Researcher: The target is cyclic diguanosine monophosphate-binding protein PA4608 from Pseudomonas aeruginosa.

Target sequence: MSDQHDERRRFHRIAFDADSEILQGERRWEVLLHDVSLHGILVGQPQDWNGDPQRPFEARLYLGLDVLIRMEISLAWARDGLLGFECQHIDLDSISHLRRLVELNLGDEELLERELALLVSAHDD

Starting antibody Fv, numbered sequentially along each chain: VH: QVQLVQSGAEVKKPGASVKVSCKASGYTFTDFTINWMRQAPGQGLEWMGWIDAEDGETTYADKFQGRVTFTLDTSISTAYMELSRLRSDDTAVYYCARQARKRNSGIIAYWGQGTLVTVSS VL: DVVMTQSPLSLPVTLGQPASISCRSSQSSLDSEGVPALHWYLQKPGQSPQLLIYLAHRRASGVPDRFSGSGSGTDFTLKISRVEAEDVGVYYCMQGLGGLATFGQGTKLEIK

Predicted starting complex, target first:
């Protein structure tokens, strides 16, 4: 039952270890990315986490030198050392990159790296 | 992998012009901007400007405006920098470098090997 | 015009000891979206410059974690936690804002 609920809530998740950070005002936390979609982001809670859940955050996902995905997010839940954020806004360049990565539905790190290289080499829509 | 290979060293007399080539490989040439820098012997890096390979738009640093021209030959993935009316203080190593994709705050990431231009009488 | 000021200009360091390089911009390095357009380069002897740190604190691919960048606005710092022989060279900060690029004067790091 819990596995089915998780599957229904999952987009085509991308299993990768991108450099990721969460920002709020002048505060910044480096986080471990667990999952990302057009609707939100799941990260590991950093040790020094003291974000204000009543104010918006920004997520920045660094996919090499040529791709930066930025999302305005709000904290939706926190449990078991994880933070779940809901996406509030994402710019056009970031949404294009994210859609391609989500649609790849890749759990294979080698294949994901190849697809990221294609994103760097391709003209952005 | 991204690679920029520049033309060989040049020796020029004052008043001449020099044209340095920068051949790119490992990426879609027309998707990115090429920056040009120079470095006089024993001195720091100096930015000269950029050319956007997508549309040919250029920006030149004020110091070089009127003497430098950036051009492209997209059929061979090559950028060119031409500096005219050379003086002895134009003696430097000239670098091309590819900028990261747009919306990345001016990250000049991949550099050519440099081209020594010597201006002497 | 933006002026980038590095300190010190010459930095002799004992092997294995920490090193710190300061970069100050005459104008804010933040773009309209709050992203710091401040980058660090290393030019090893006889080589082209190489990107070391981008966006003030992100390490470029292949850069060891003994290198770290910090700061915001106008004041930035590059730190090397334990200097190795291969770290010798000239370090440059650069602000890449508004379609322009401005390098600092450079800091020459040497092993004493």
């Amino acid at each position: 039952m819990s596995d089915q609920h998780d599957e229904r809530r999952r987009f085509h998740r991308i299993a990768f270890d991108a450099d990721s950070e969460i920002l709020q005002g002048e505060r910044r936390w480096e986080v471990l990315l667990h999952d990302v979609s057009l609707h939100g982001i799941l990260v590991g809670q950093p040790q020094d986490w003291n974000g204000d859940p009543q104010r918006p955050f920004e997520a920045r996902l660094y996919l090499g030198l040529d791709v930066l995905i930025r999302m305005e997010i709000s904290l939706a839940w926190a449990r078991d050392g994880l933070l779940g954020f809901e996406c509030q806004h994402i710019d056009l360049d970031s949404i294009s990159h994210l859609r391609r990565l989500v649609e790849l539905n890749l759990g294979d790190e080698e294949l994901l790296e190849r697809e990221l290289a294609l994103l760097v080499s391709a003209h952005d829509d | 992998q991204v690679q920029l290979v520049q033309s060989g060293a040049e020796v020029k007399k004052p008043g001449a012009s020099v044209k340095v080539s920068c051949k790119a490989s490992g990426y879609t040439f027309t998707d990115f901007t090429i920056n040009w820098m120079r470095q006089a012997p024993g001195q720091g890096l100096e930015w000269m400007g950029w050319i956007d390979a997508e549309d040919g738009e250029t920006t030149y640093a004020d110091k070089f405006q009127g003497r430098v021209t950036f051009t492209l030959d997209t059929s061979i993935s090559t950028a060119y920098m031409e500096l005219s009316r050379l003086r002895s203080d134009d003696t430097a190593v000239y670098y091309c470098a590819r900028q990261a994709r747009k919306r990345n705050s001016g990250i000049i990431a991949y550099w050519g090997q440099g081209t020594l231009v010597t201006v002497s009488s | 015009d933006v002026v980038m000021t590095q300190s010190p200009l010459s930095l002799p360091v004992t092997l294995g000891q920490p090193a710190s390089i300061s970069c100050r911009s005459s104008q804010s390095s933040l773009d309209s979206e709050g992203v710091p357009a401040l980058h660090w380069y290393l030019q090893k002897p006889g080589q082209s410059p190489q990107l070391l740190i981008y966006l003030a604190h992100r390490r470029a691919s292949g850069v060891p974690d003994r290198f770290s960048g910090s700061g915001s606005g106008t004041d930035f710092t590059l730190k090397i936690s334990r200097v190795e022989a291969e770290d010798v060279g000239v370090y440059y900060c650069m602000q890449g804002l508004g379609g322009l690029a401005t390098f600092g004067q450079g800091t020459k790091l040497e092993i004493k």

Modeller: All structures and outcomes here are computed predictions, not laboratory measurements.

Researcher: The first step is heavy-chain K to E at position 102 with R to Y at position 103. The start has no reliable pose, so their original contacts are unknown. True or false: the pair favors binding.

Modeller: True, by a large predicted margin, and this becomes the parent. Heavy-chain Y103 rests against target Y62, L65 and L68 and hydrogen-bonds to the G64 backbone. Heavy-chain E102 meets target D66, though near the like-charged D93. An aromatic ring plausibly suits that hydrophobic patch, but neither mutation can take the credit alone.

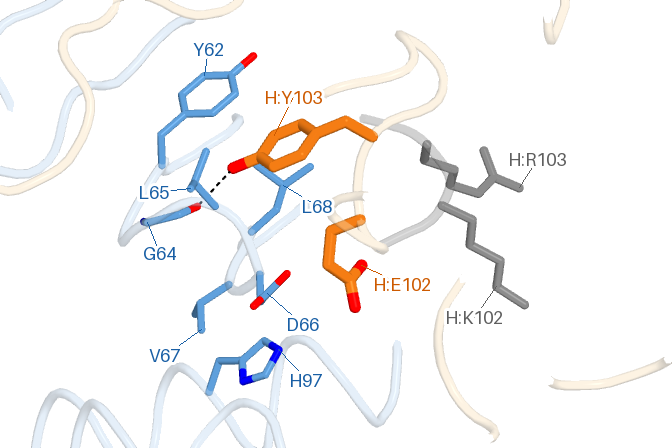
Heavy-chain K to E at position 102 and R to Y at position 103, old side chains gray and new orange, with target residues including Y62, L65, D66 and L68 blue. These views use one predicted model apiece and draw its polar contacts as dashes; the text counts only contacts that most of the models share.

Researcher: Light-chain A60, in CDR-L2, has no consistent target contact. What's the binding verdict on A to V at position 60?

Modeller: Favorable: stronger predicted binding, so valine is carried forward. It reaches target L65, and probably covers hydrophobic surface that alanine leaves exposed. Elsewhere, heavy-chain R101 gains a salt bridge to target D93.

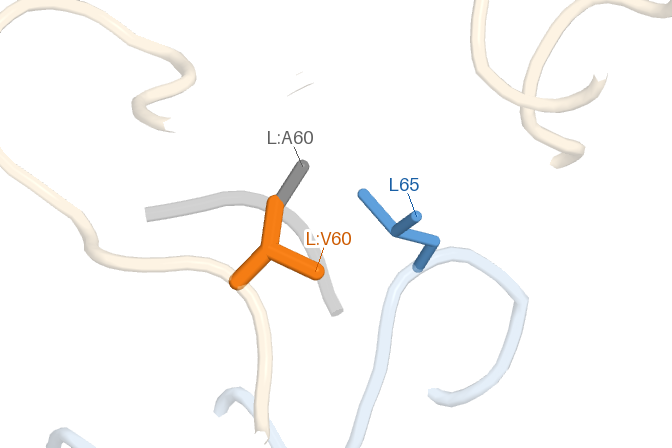
Light-chain A to V at position 60, with target L65.

Researcher: Heavy-chain R101 also holds target D66 through packing and a backbone hydrogen bond, while heavy-chain E102 only grazes the surrounding loop. How would R to I at position 101 with E to I at position 102 fare?

Modeller: Worse than the parent, in the prediction. Heavy-chain I101 keeps the D66 contacts and I102 meets target L65, but the D93 salt bridge disappears. That loss may contribute, though the two mutations' effects cannot be separated. Neither is kept.

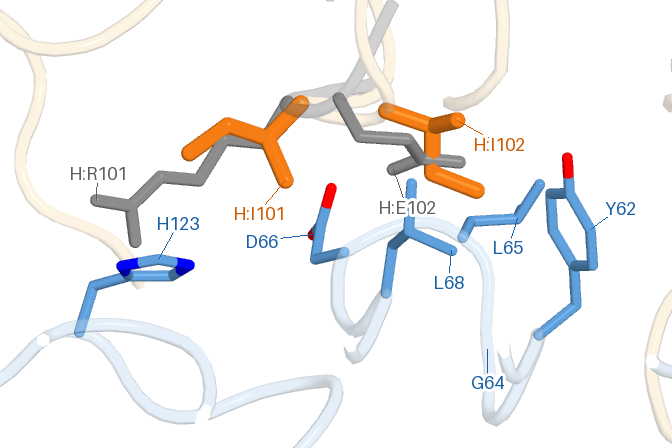
Heavy-chain R to I at position 101 and E to I at position 102, with target residues including L65 and D66.

Researcher: Heavy-chain I107, in CDR-H3, just brushes target L65. Does I to V at position 107 strengthen or weaken the complex?

Modeller: Neither, as modelled, so the parent stays. Valine is equally marginal there, suggesting the missing carbon matters little. Heavy-chain R101 loses contacts while E102 gains some.

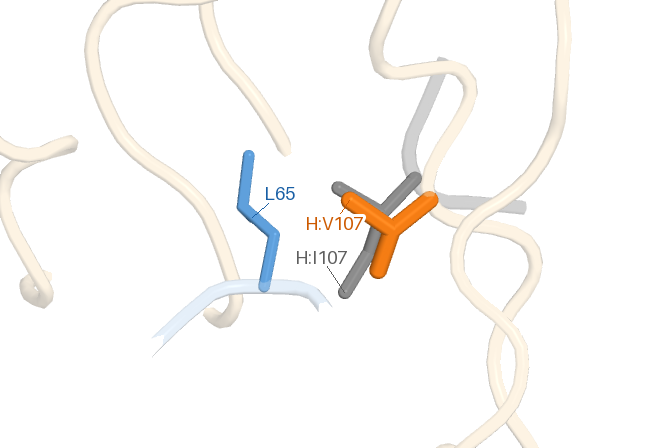
Heavy-chain I to V at position 107, with target L65.

Researcher: Light-chain V35, in CDR-L1, hardly reaches target R28 and R60. How does V to S at position 35 change affinity?

Modeller: It raises predicted affinity, and serine joins the parent. It hydrogen-bonds to both arginines, so a small polar residue seems better suited to these charged strands than valine. The gain comes despite light-chain E33 losing its salt bridge to target R60 and heavy-chain R101 loosening from target D66.

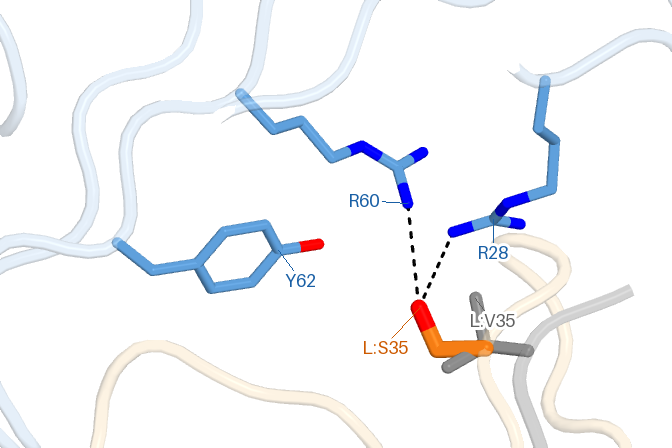
Light-chain V to S at position 35, with target R28, R60 and Y62.

Researcher: Light-chain E33 now makes backbone hydrogen bonds to target R28 and R60, and a salt bridge to R70. True or false: E to N at position 33 favors binding.

Modeller: False; predicted binding is about the same, and glutamate stays. Asparagine retains only the R60 bond. Heavy-chain R101 regains its hold on target D66, which may offset the losses.

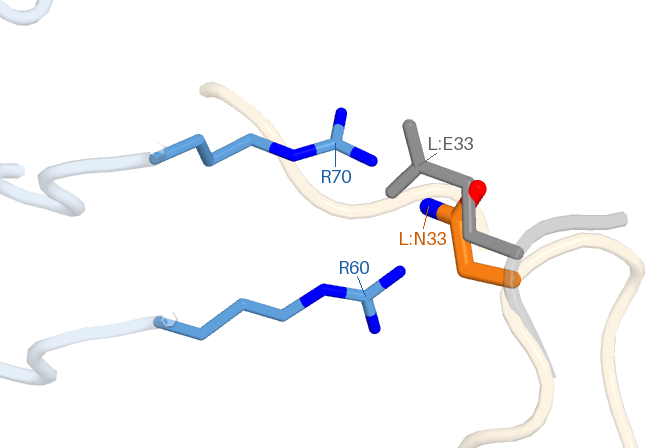
Light-chain E to N at position 33, with target R60 and R70.

Researcher: Heavy-chain Y103 lies against target Y62, L65 and L68 and bonds to the G64 backbone. What's the verdict on Y to V at position 103?

Modeller: Indifferent: no real computed change, so the parent stands. Yet valine makes no lasting contact. Its neighbours may compensate, as heavy-chain R101 engages target D66 and heavy-chain E102 forms a salt bridge with target R70.

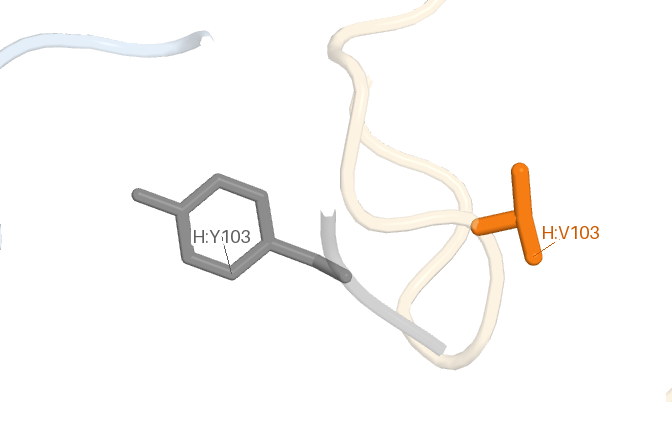
Heavy-chain Y to V at position 103.

Researcher: In the parent, heavy-chain E102 contacts target L68, bonds through its backbone to R70 and sits near D93. How would E to W at position 102 fare, together with light-chain E to N at position 33, the residue touching three target arginines?

Modeller: It is expected to fare worse, and the pair is dropped. Tryptophan leans on target D66 and H97 instead, while asparagine keeps only its R60 bond. Heavy-chain F32 loses target D66, and light-chain V60 loses target L65. Since the asparagine alone is neutral, the likely cause is tryptophan's bulk or the combination, which removes both links to R70.

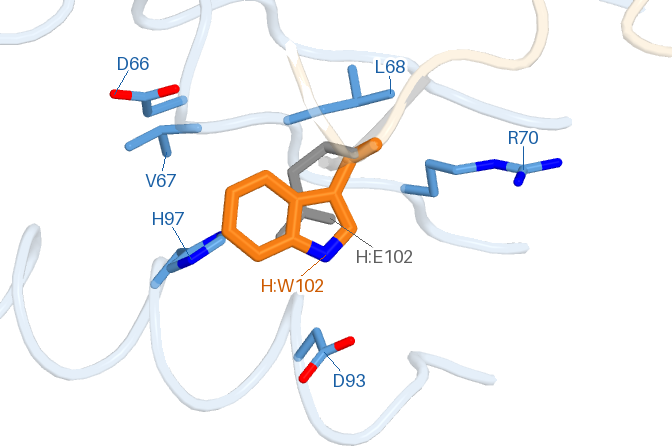
Heavy-chain E to W at position 102, with target residues including D66, R70 and H97.

Researcher: Heavy-chain R101 only skims target D66 in this parent. Does R to A at position 101 strengthen or weaken the complex?

Modeller: The prediction says neither, and the parent is unchanged. Alanine sits at the fringe of target L65 and D66. The arginine side chain apparently contributes little in this setting.

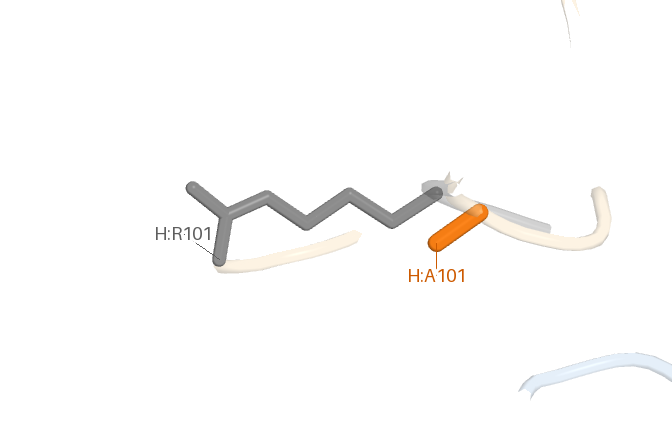
Heavy-chain R to A at position 101.

Researcher: Heavy-chain E102 touches target L68 and R70, with its negative charge close to D93. How does E to K at position 102 change affinity?

Modeller: Predicted affinity stays about level, so glutamate remains. Lysine forms a salt bridge with D93 but gives up the L68 and R70 contacts, possibly an even trade.

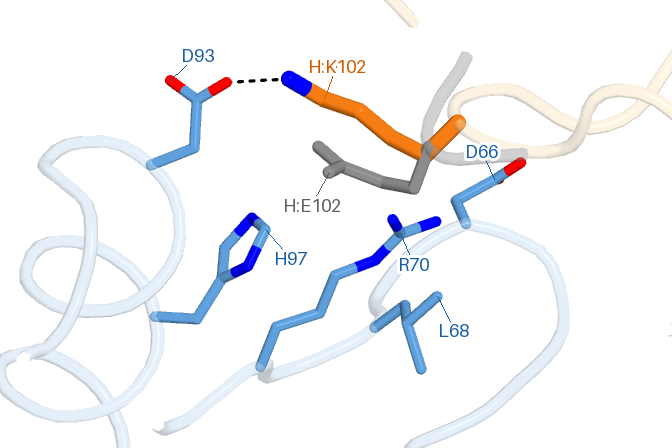
Heavy-chain E to K at position 102, with target residues including L68, R70 and D93.

Researcher: Take that same glutamate, plus light-chain H57, which hydrogen-bonds to target E30. True or false: heavy-chain E to F at position 102 with light-chain H to S at position 57 favors binding.

Modeller: False; the pair is predicted to disfavor it and is set aside. Phenylalanine keeps the R70 backbone bond and contacts target D66, D93 and H97, while serine finds no stable partner. As with tryptophan, heavy-chain F32 comes off target D66. The ring, the lost E30 bond or both could be responsible.

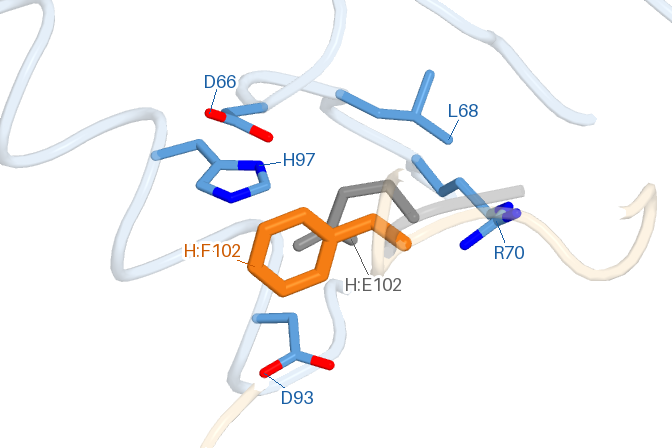
Heavy-chain E to F at position 102, with target residues including D66, D93 and H97.

Researcher: Heavy-chain Y103 covers the target's hydrophobic patch, whereas heavy-chain Y110 only brushes target L65 and D66. How would Y to V at position 103 with Y to N at position 110 fare?

Modeller: Worse, as computed, so both tyrosines stay. Valine touches only target Y62, and asparagine makes no regular contact. Valine alone is tolerated, which points to position 110 or to removing both rings together. The slight contacts of Y110 do not explain this by themselves.

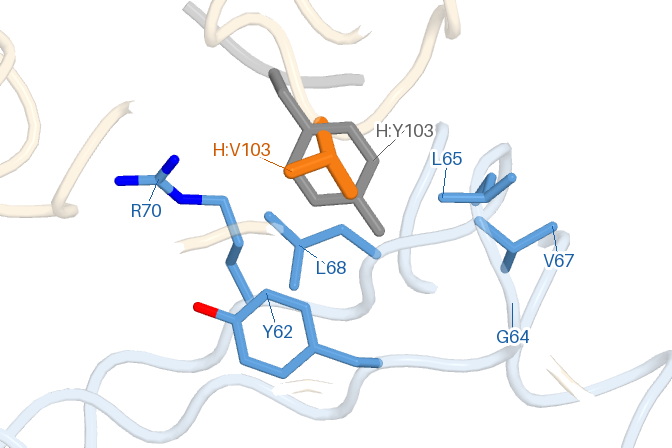
Heavy-chain Y to V at position 103, with target residues including Y62, L65 and L68.

Researcher: Light-chain R58, in CDR-L2, forms salt bridges with target D19, E21 and E30 and lies against Y62. What's the verdict on R to K at position 58?

Modeller: Unfavorable: weaker predicted binding, so arginine is retained. Lysine keeps only D19 and Y62. The charge is the same, but its single amino group presumably cannot span three carboxylates as arginine's broad guanidinium does.

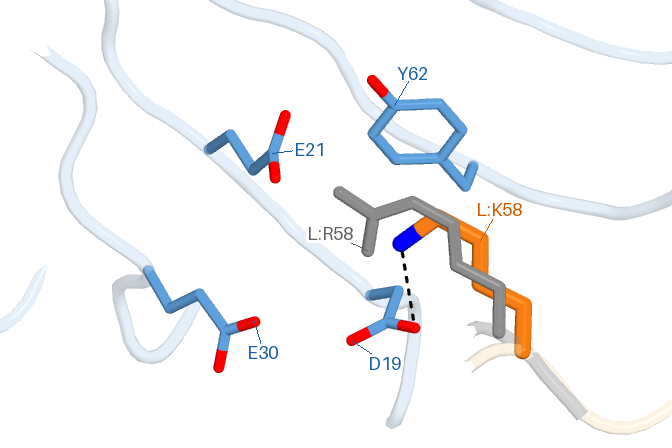
Light-chain R to K at position 58, with target D19, E21, E30 and Y62.

Researcher: Heavy-chain A100, in CDR-H3, has only glancing contact with target L65 and D66. Does A to R at position 100 strengthen or weaken the complex?

Modeller: It greatly weakens the modelled complex, and alanine stays. Arginine presses against target D66 and bonds to its backbone, but heavy-chain F32 loses D66, and heavy-chain E102 loses target L68 and R70. The long side chain probably crowds the fit around this loop.

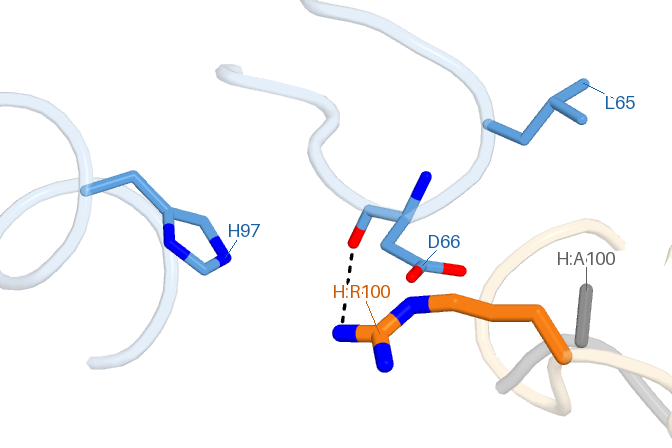
Heavy-chain A to R at position 100, with target L65, D66 and H97.

Researcher: Light-chain G34, in CDR-L1, hydrogen-bonds through its backbone to target R28. How does G to R at position 34 change affinity?

Modeller: Computed affinity is essentially unchanged, so glycine stays. Arginine keeps that bond, adds one to the target G25 backbone and forms a salt bridge with target E58. However, it approaches the positive target R60, and light-chain E33 and S35 lose their R28 bonds. These effects may cancel.

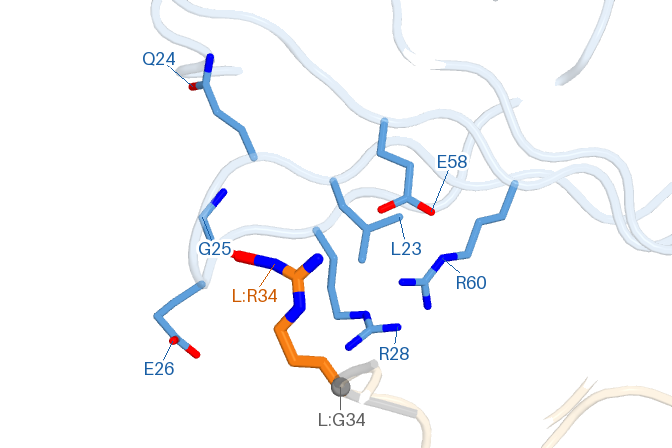
Light-chain G to R at position 34, with target residues including G25, R28, E58 and R60.

Researcher: Which design ranks best overall?

Modeller: The one combining heavy-chain E102 and Y103 with light-chain S35 and V60. It is predicted to bind far better than the start, with moderate confidence in its interface.

Its sequence: VH: QVQLVQSGAEVKKPGASVKVSCKASGYTFTDFTINWMRQAPGQGLEWMGWIDAEDGETTYADKFQGRVTFTLDTSISTAYMELSRLRSDDTAVYYCARQAREYNSGIIAYWGQGTLVTVSS VL: DVVMTQSPLSLPVTLGQPASISCRSSQSSLDSEGSPALHWYLQKPGQSPQLLIYLAHRRVSGVPDRFSGSGSGTDFTLKISRVEAEDVGVYYCMQGLGGLATFGQGTKLEIK

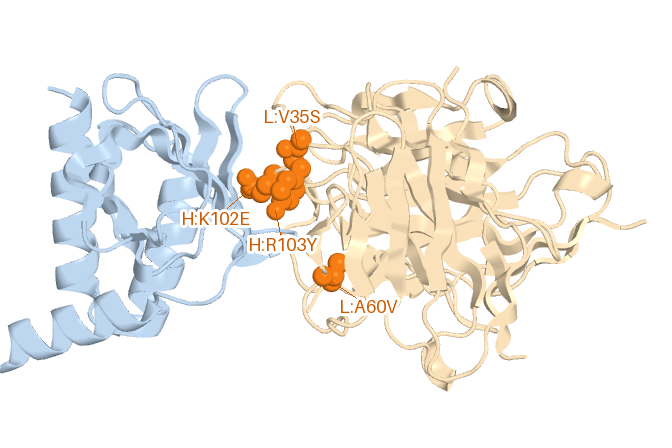
The whole final complex, target pale blue and binder pale orange, with side chains that differ from the start as orange spheres.

Researcher: What does this target want from a binder?

Modeller: The predictions favor hydrophobic cover for target Y62, L65 and L68, supplied by light-chain L51, Y54, L55 and V60 and heavy-chain Y103. Beside that patch, heavy-chain F32 packs against target D66 and heavy-chain R98 pairs with its charge, though neither is varied here.

They also favor arginine at light-chain position 58, facing target D19, E21 and E30, with light-chain H57 bonding alongside. A small hydrogen-bonding residue at light-chain position 35 suits target R28 and R60.

Heavy-chain positions 101, 102, 103 and 107 and light-chain positions 33 and 34 each tolerate the single mutation tried, and extra salt bridges do not guarantee a gain. The predictions argue against lysine at light-chain position 58 and against losing heavy-chain Y103 and Y110 together. Large hydrophobic residues at heavy-chain position 102 look risky, although they appear only in paired mutations. Above all, the predictions favor keeping heavy-chain position 100 small and avoiding arginine there.